Biochemist: The target is the acyl-coenzyme A thioesterase THEM4 from a Bacillota bacterium: MDFIDDGKCFACGPRNPIGLKLKFRMDDKGRAVAVFEPGEEFQGFAGVVHGGIVCALLDEAMAWALILRGKLAVTVTLSARFRRPVRVGSKVTVSGELVKSGSARHVLRSEIRDASGELAAEAEGTFLVVSDVQPREVGHEDRT

The starting binder is a nanobody: EVQLVESGGGLVQAGGSLRLSCVASGITSSDDLLAWYRQPPGNERDWVATIQGKGTAYADSVKGRFTVSRDNAKNTLYLQMNSLEPEDTATYYCWDYKSRIWGQGTLVTVSS

Computed backbone of the complex, before any changes:
Amino acid sequence: MDFIDDGKCFACGPRNPIGLKLKFRMDDKGRAVAVFEPGEEFQGFAGVVHGGIVCALLDEAMAWALILRGKLAVTVTLSARFRRPVRVGSKVTVSGELVKSGSARHVLRSEIRDASGELAAEAEGTFLVVSDVQPREVGHEDRT
Amino acid sequence: EVQLVESGGGLVQAGGSLRLSCVASGITSSDDLLAWYRQPPGNERDWVATIQGKGTAYADSVKGRFTVSRDNAKNTLYLQMNSLEPEDTATYYCWDYKSRIWGQGTLVTVSS
């Protein structure tokens, strides 16, 4: 099965018109980190980000910890814990880190912290590496 | 246009050290995600190390032995390789994530 990044990922794709457009960077400890300010279009209950969106943030941060290490992967398992509501209009920091590399499966963790630094949500997942990060096709670029 | 030119490869005995350089032209930000990859003879390219700003990450096989660094004034990416092993024999490439450009590679041969 071929897995292709065409820039339309819901979480990080710059070309997805309704996506989250997360921009991950690597911190000084090798973790993937993004800042996200959720709009009302992502709410579940009024003023509270939908739990599914919280999971997308957590999942993508783990995937980016592998992308920063030259690997594209698919999620095999995702286990999330919700500690506090993620509020619409409030910036959160989403981070992901590689916990353990295996020959087939990799264990990752991720978390979301609110503006005060409090843990709002966290996850653990297993990922299957499907390829190295590949050159894009001629004429397809990650432009901003 | 981005261009990447690797240098510093050569023959070294096991246990030795080398420093590879990659001169990057056309890179416009110190926040660019740059990486070293290597291709052992007869094998696929494999990721070695990544640097973005102050952040670094390393493959398990090189962690503790290799150090990636960047000199923004010289537009140069470095890979310091210590405690070299025969398994480190490969052509080493630098790579720019945003442009997807590879360099021409520099050959490192580690003799036992």

Where do they meet?

Structural biologist: Every structure and outcome here is a computational prediction, with no assay behind it. Numbering runs sequentially along each chain, without an antibody scheme.

The site includes a target strand carrying R25 and M26, a helix carrying W64, L68 and R69, and a loop around P135. The binder's CDR1 and CDR2 meet the strand and helix, while CDR3 and nearby framework reach the helix and loop. Each trial changes the best binder so far, the parent sequence, and is compared with it.

Biochemist: Does G to K at position 55 improve binding to the target?

Structural biologist: No, predicted binding is far worse. In CDR2, G55 only grazes target M26 and D27, and with lysine the binder has no reliable placement. This spot may need glycine's small size or backbone freedom.

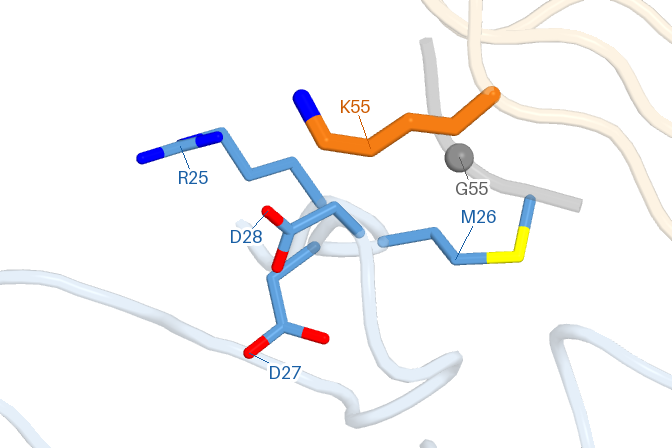
G to K at position 55, with the old residue gray, the new one orange, and target R25, M26, D27 and D28 blue. Throughout, dashed lines are the polar contacts of just the one model drawn; a bond that most other predictions lack is treated as absent in the text.

Biochemist: Before I order Q to Y at position 52 with R to Y at position 100, does the pair hurt binding?

Structural biologist: Yes, predicted binding suffers badly. In CDR2, Q52 rests against target R25 and hydrogen-bonds to the M26 backbone. In CDR3, R100 lies against target P135 and the like-charged R136. With both tyrosines no dependable pose emerges, and the blame cannot be divided.

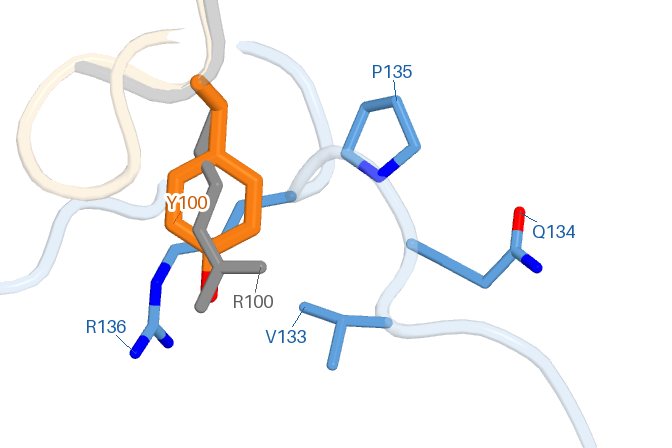
R to Y at position 100, overlaid on the earlier pose, with target V133, Q134, P135 and R136.

Biochemist: Comment on whether A to L at position 57 favours or disfavours binding.

Structural biologist: It strongly favours predicted binding. In CDR2, alanine reaches only target M26, whereas leucine also meets L68 and R69. The longer hydrophobic side chain probably fills space between strand and helix. Although binder Y97 loses its contact with target V133, L57 joins the parent sequence.

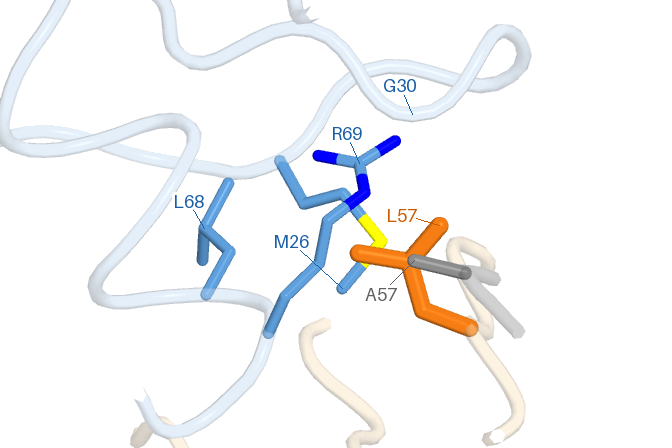
A to L at position 57, with target M26, G30, L68 and R69.

Biochemist: Does Q to V at position 52 improve binding?

Structural biologist: No, it makes modelled binding much worse, leaving no trustworthy pose. Valine's side chain cannot reproduce glutamine's hydrogen bond to the target M26 backbone, and may be too short to lie along R25.

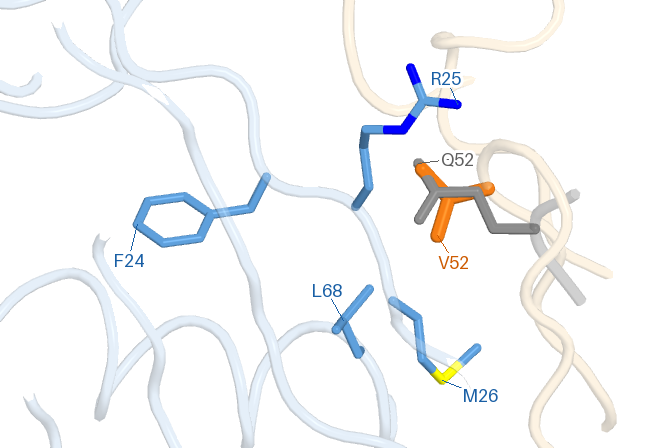
Q to V at position 52, with target F24, R25, M26 and L68.

Biochemist: Before I put T to N at position 50 and L to T at position 57 on the order sheet, do they hurt together?

Structural biologist: Yes, predicted binding falls sharply, and the pose is uncertain. In the parent's CDR2, T50 contacts target M26 and hydrogen-bonds to the L68 backbone, while binder L57 spans strand and helix. Asparagine could disturb that bond, and threonine offers less hydrophobic reach; either might be responsible.

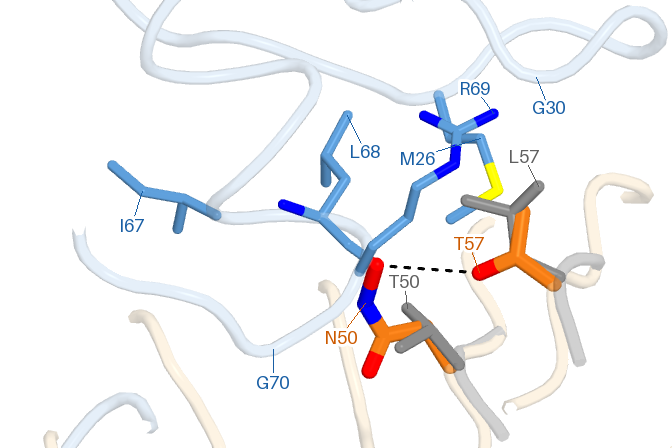
T to N at position 50 and L to T at position 57, with target M26, L68 and R69.

Biochemist: Comment on whether D to W at position 31 with T to R at position 50 favours binding.

Structural biologist: The pair heavily disfavours computed binding and yields no clear pose. Tryptophan cannot keep the salt bridge from CDR1's D31 to target R25, and arginine may crowd the space threonine occupies beside target M26 and L68.

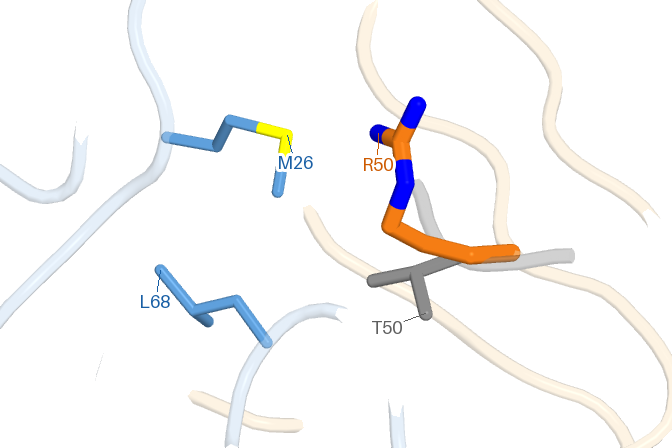
T to R at position 50, with target M26 and L68.

Biochemist: Does K to Q at position 98 improve binding?

Structural biologist: Yes, predicted binding improves. In CDR3, lysine has no steady target contact, while glutamine brushes target K23. Neighbouring binder Y97 also gains a hydrogen bond to the target I67 backbone. Removing a positive charge near K23 may let the loop settle. Q98 enters the parent sequence.

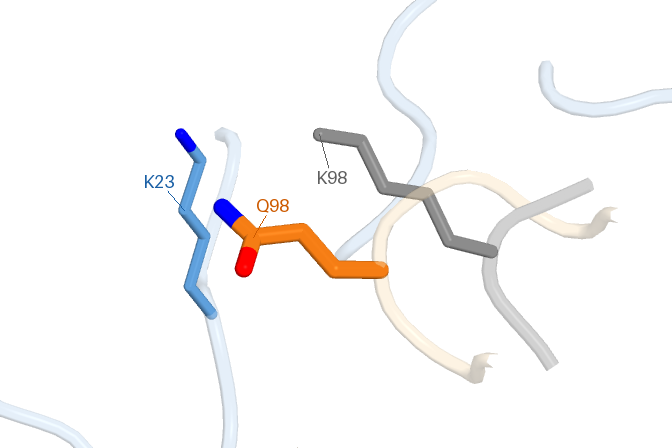
K to Q at position 98, with target K23.

Biochemist: Before I order R to Y at position 100 alone, does it hurt binding?

Structural biologist: Yes, modelled binding suffers. In this parent, arginine only skims target G7, P14 and R15, whereas tyrosine sits against target V138. Those contacts do not explain the decline.

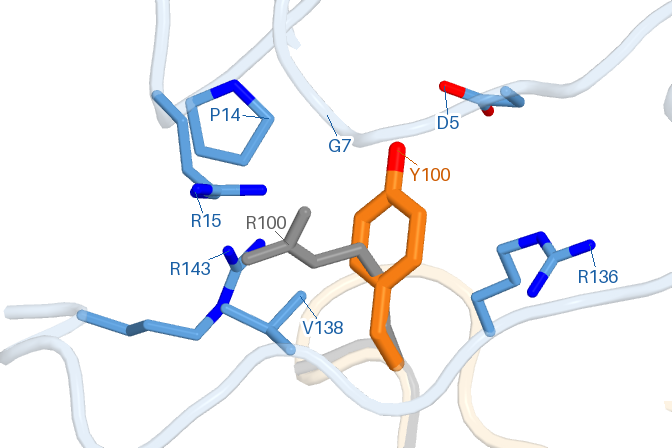
R to Y at position 100, with target D5, G7, P14, R15 and V138.

Biochemist: Does I to V at position 51 with L to K at position 57 favour or disfavour binding?

Structural biologist: It strongly disfavours predicted binding, with no reliable pose. In CDR2, I51 has only a glancing contact with target M26, but binder L57 nestles among target M26, G30, L68 and R69. A positive charge there plausibly fits poorly, though this trial does not isolate it.

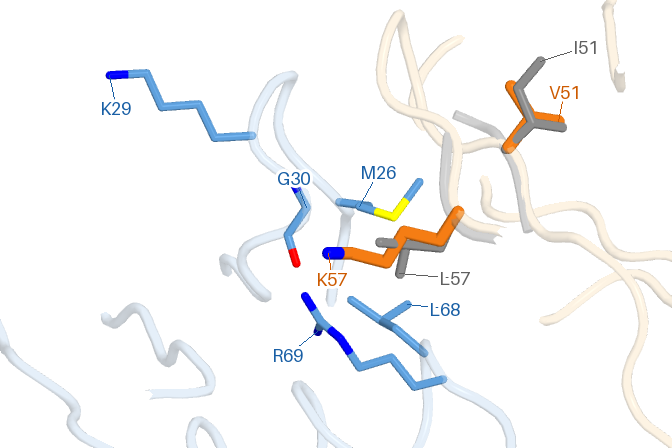
I to V at position 51 and L to K at position 57, overlaid on the earlier pose, with target M26, G30, L68 and R69.

Biochemist: Does G to S at position 55 with L to N at position 57 improve binding?

Structural biologist: No, computed binding is far worse, and the placement is unresolved. Serine adds a side chain where glycine skirts target M26, D27 and D28, while asparagine puts a polar amide in leucine's niche. Either could contribute.

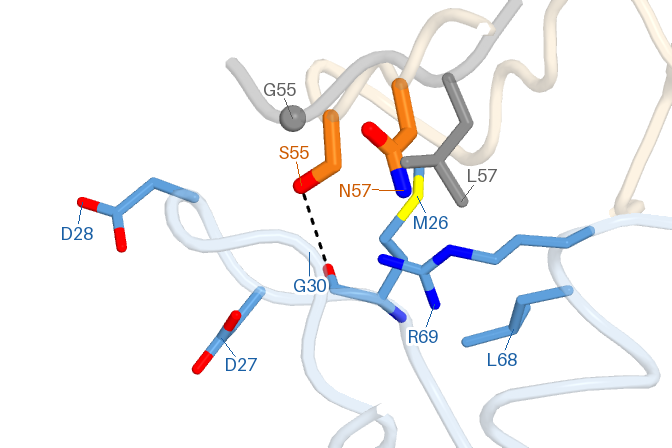
G to S at position 55 and L to N at position 57, with target M26, D27, D28, L68 and R69.

Biochemist: Before I order T to M at position 50 with Y to W at position 97, does that hurt?

Structural biologist: Yes, predicted binding suffers greatly. Methionine contacts target L68 but lacks threonine's hydrogen bond to its backbone. Tryptophan keeps target W64 and I67 and adds V133 and P135, but lacks tyrosine's bond to the I67 backbone. The pose shifts, and despite gains elsewhere, binder L57 loses target L68. Extra contact apparently cannot repay these losses.

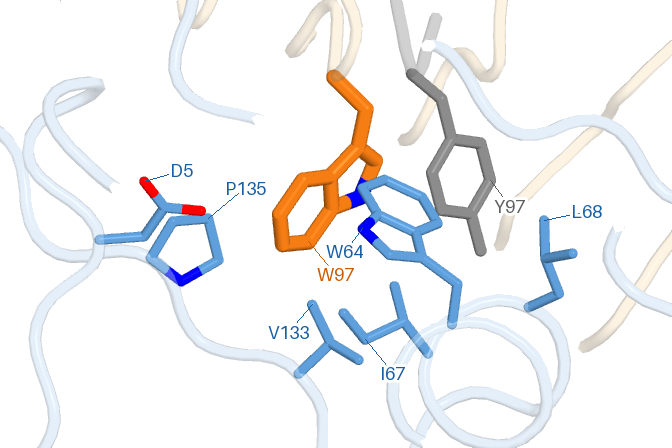
Y to W at position 97, with target W64, I67, V133 and P135.

Biochemist: Comment on whether L to N at position 57 alone favours binding.

Structural biologist: It strongly disfavours modelled binding. Leucine's close fit gives way to faint contacts with target M26, G30 and R69, and none with L68. Since asparagine is broadly similar in size, hydrophobic character seems to matter here.

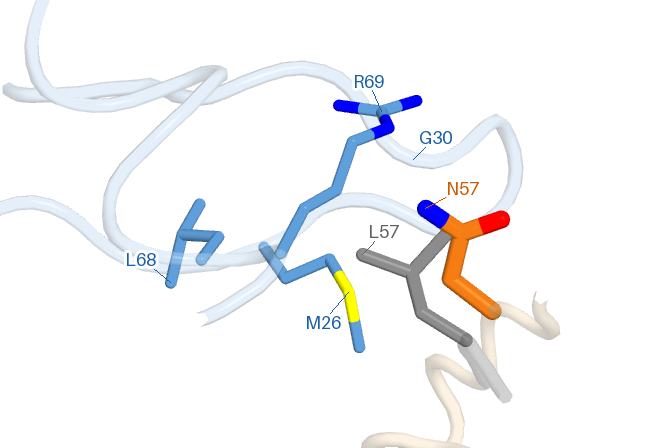
L to N at position 57, with target M26, G30, L68 and R69.

Biochemist: Does Q to W at position 52 improve binding?

Structural biologist: No, predicted binding is much worse. Tryptophan retains the hydrogen bond to the target M26 backbone but gives up R25. Binder L33 and Q98 gain contacts, yet binder T50 loses target M26 and binder L57 loses target L68. The bulky ring may unsettle the rest of CDR2.

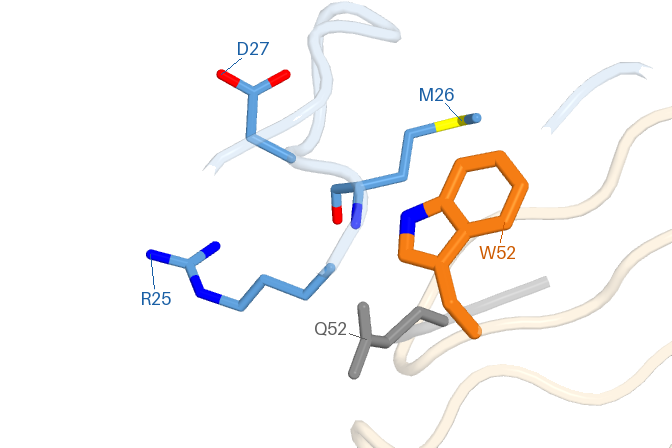
Q to W at position 52, with target R25, M26 and D27.

Biochemist: Before R to H at position 100 goes on the order sheet, does it hurt?

Structural biologist: Yes, computed binding declines. Light contacts with target G7, P14 and R15 become equally light ones with R136 and V138, and binder W102 gains a hydrogen bond to the target P135 backbone. The contacts offer no clear cause, though both histidine and tyrosine give up arginine's dependable positive charge.

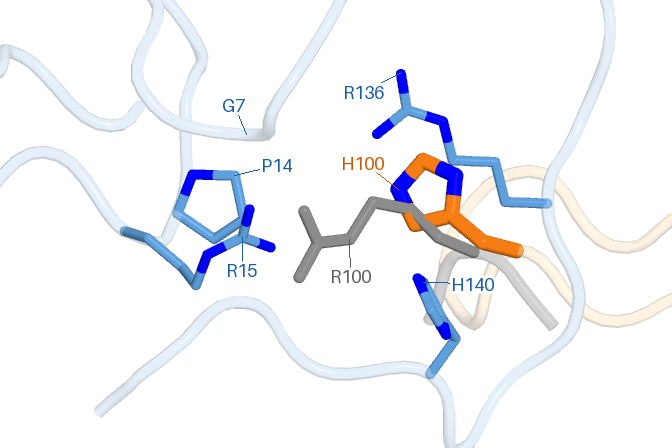
R to H at position 100, with target G7, P14, R15, R136 and H140.

Biochemist: Comment on whether Q to I at position 52 with R to D at position 100 favours binding.

Structural biologist: The combination greatly disfavours predicted binding, leaving no convincing pose. Isoleucine lacks the amide that bonds to target M26, and aspartate reverses the charge near target G7, P14 and R15. Their effects cannot be separated here.

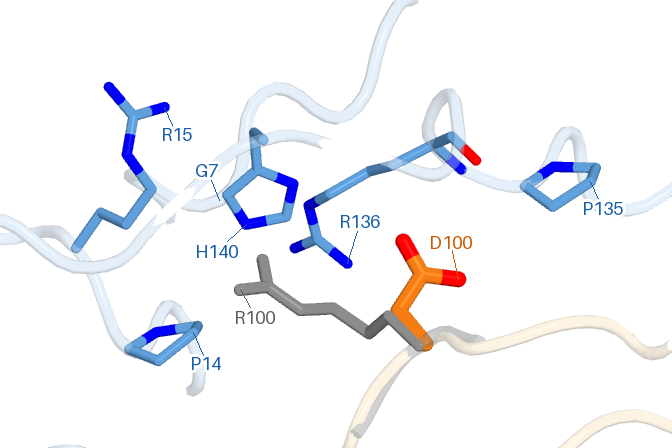
R to D at position 100, overlaid on the earlier pose, with target G7, P14, R15 and R136.

Biochemist: Does T to S at position 50 with I to G at position 51 improve binding?

Structural biologist: Yes, modelled binding improves. Serine keeps the hydrogen bond to the target L68 backbone but sheds threonine's contact with M26, which glycine, like isoleucine, merely grazes. Binder L33 gains target R25 and M26, binder Y37 gains target P135, and binder D46 no longer sits near the like-charged target D132. Smaller residues may allow better seating. Both changes enter the parent sequence.

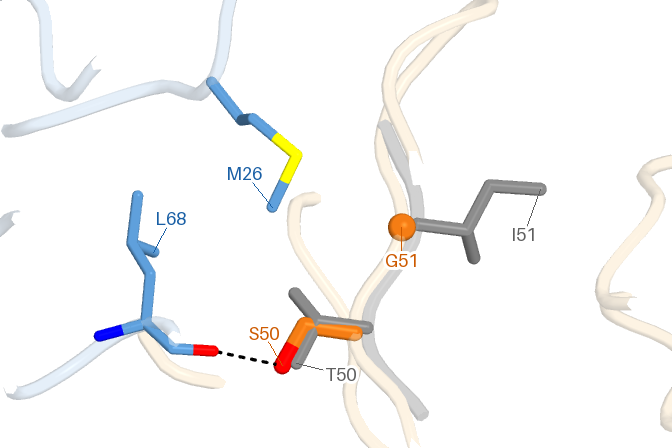
T to S at position 50 and I to G at position 51, with target M26 and L68.

Biochemist: Before I order Q to F at position 52, does it hurt binding?

Structural biologist: Yes, predicted binding drops steeply. Phenylalanine lies against target R25 and M26 but cannot make the backbone hydrogen bond, and binder L33, R45 and W47 lose contacts. Taken with valine and tryptophan, this suggests the position needs both a slender shape and a hydrogen-bonding tip.

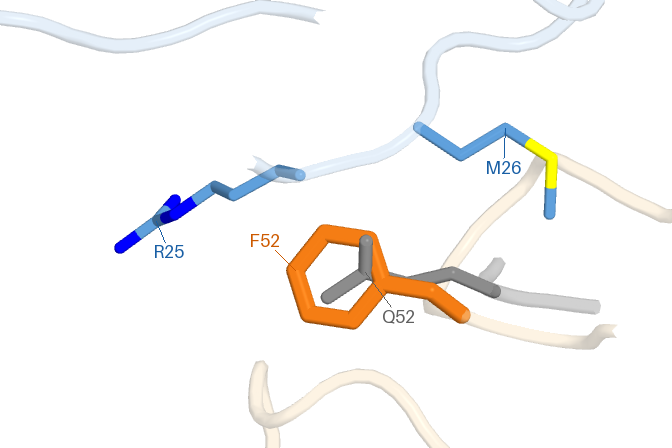
Q to F at position 52, with target R25 and M26.

Biochemist: Comment on whether G to I at position 51 favours or disfavours binding.

Structural biologist: It strongly disfavours computed binding. Either residue hardly meets target M26, but with isoleucine, binder L33 loses target R25, binder R45 loses target Q134, and binder D46 again approaches target D132. This isolates glycine as important alongside S50, probably through an indirect effect on seating.

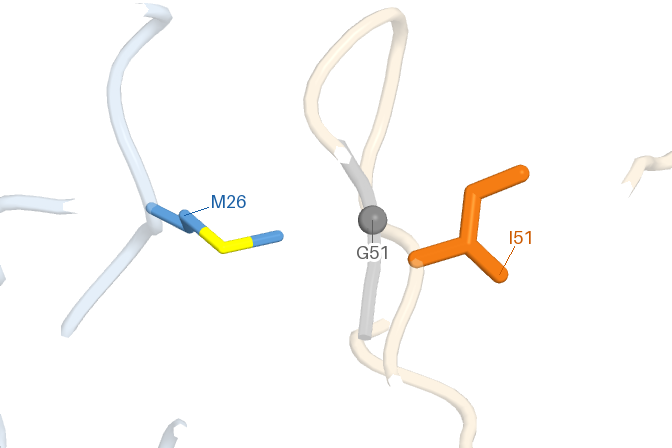
G to I at position 51, with target M26.

Biochemist: Which design comes out best overall?

Structural biologist: It carries T to S at position 50, I to G at position 51, A to L at position 57 and K to Q at position 98. Its predicted binding is far better than the start's, and its interface is modelled with confidence: EVQLVESGGGLVQAGGSLRLSCVASGITSSDDLLAWYRQPPGNERDWVASGQGKGTLYADSVKGRFTVSRDNAKNTLYLQMNSLEPEDTATYYCWDYQSRIWGQGTLVTVSS

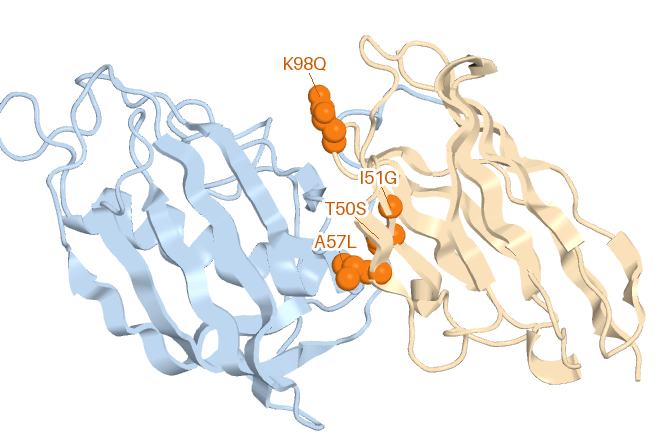
The final complex, with the target pale blue, the binder pale orange and side chains differing from the start as orange spheres.

Biochemist: What does this target want from a binder?

Structural biologist: The predictions favour a CDR2 that links the target's strand and helix: hydrophobic leucine at 57 between target M26 and L68, glutamine at 52 bonding to the M26 backbone, and a small hydroxyl at 50 bonding to the L68 backbone, with glycine beside serine.

Around that core, binder D31 pairs with target R25, binder L33, W47 and Y97 cover the helix, and binder Y37, R45, W95 and W102 hold the target loop from Q134 to E137, though none of these is changed alone. Neutral glutamine is preferred to lysine at 98, and arginine is preferred at 100, where it forms a salt bridge with target D5 in the final model.

The predictions argue against polar residues at 57, aromatic or branched hydrophobic ones at 52, lysine at 55, and trading hydrogen bonds to the target's backbone for extra bulk.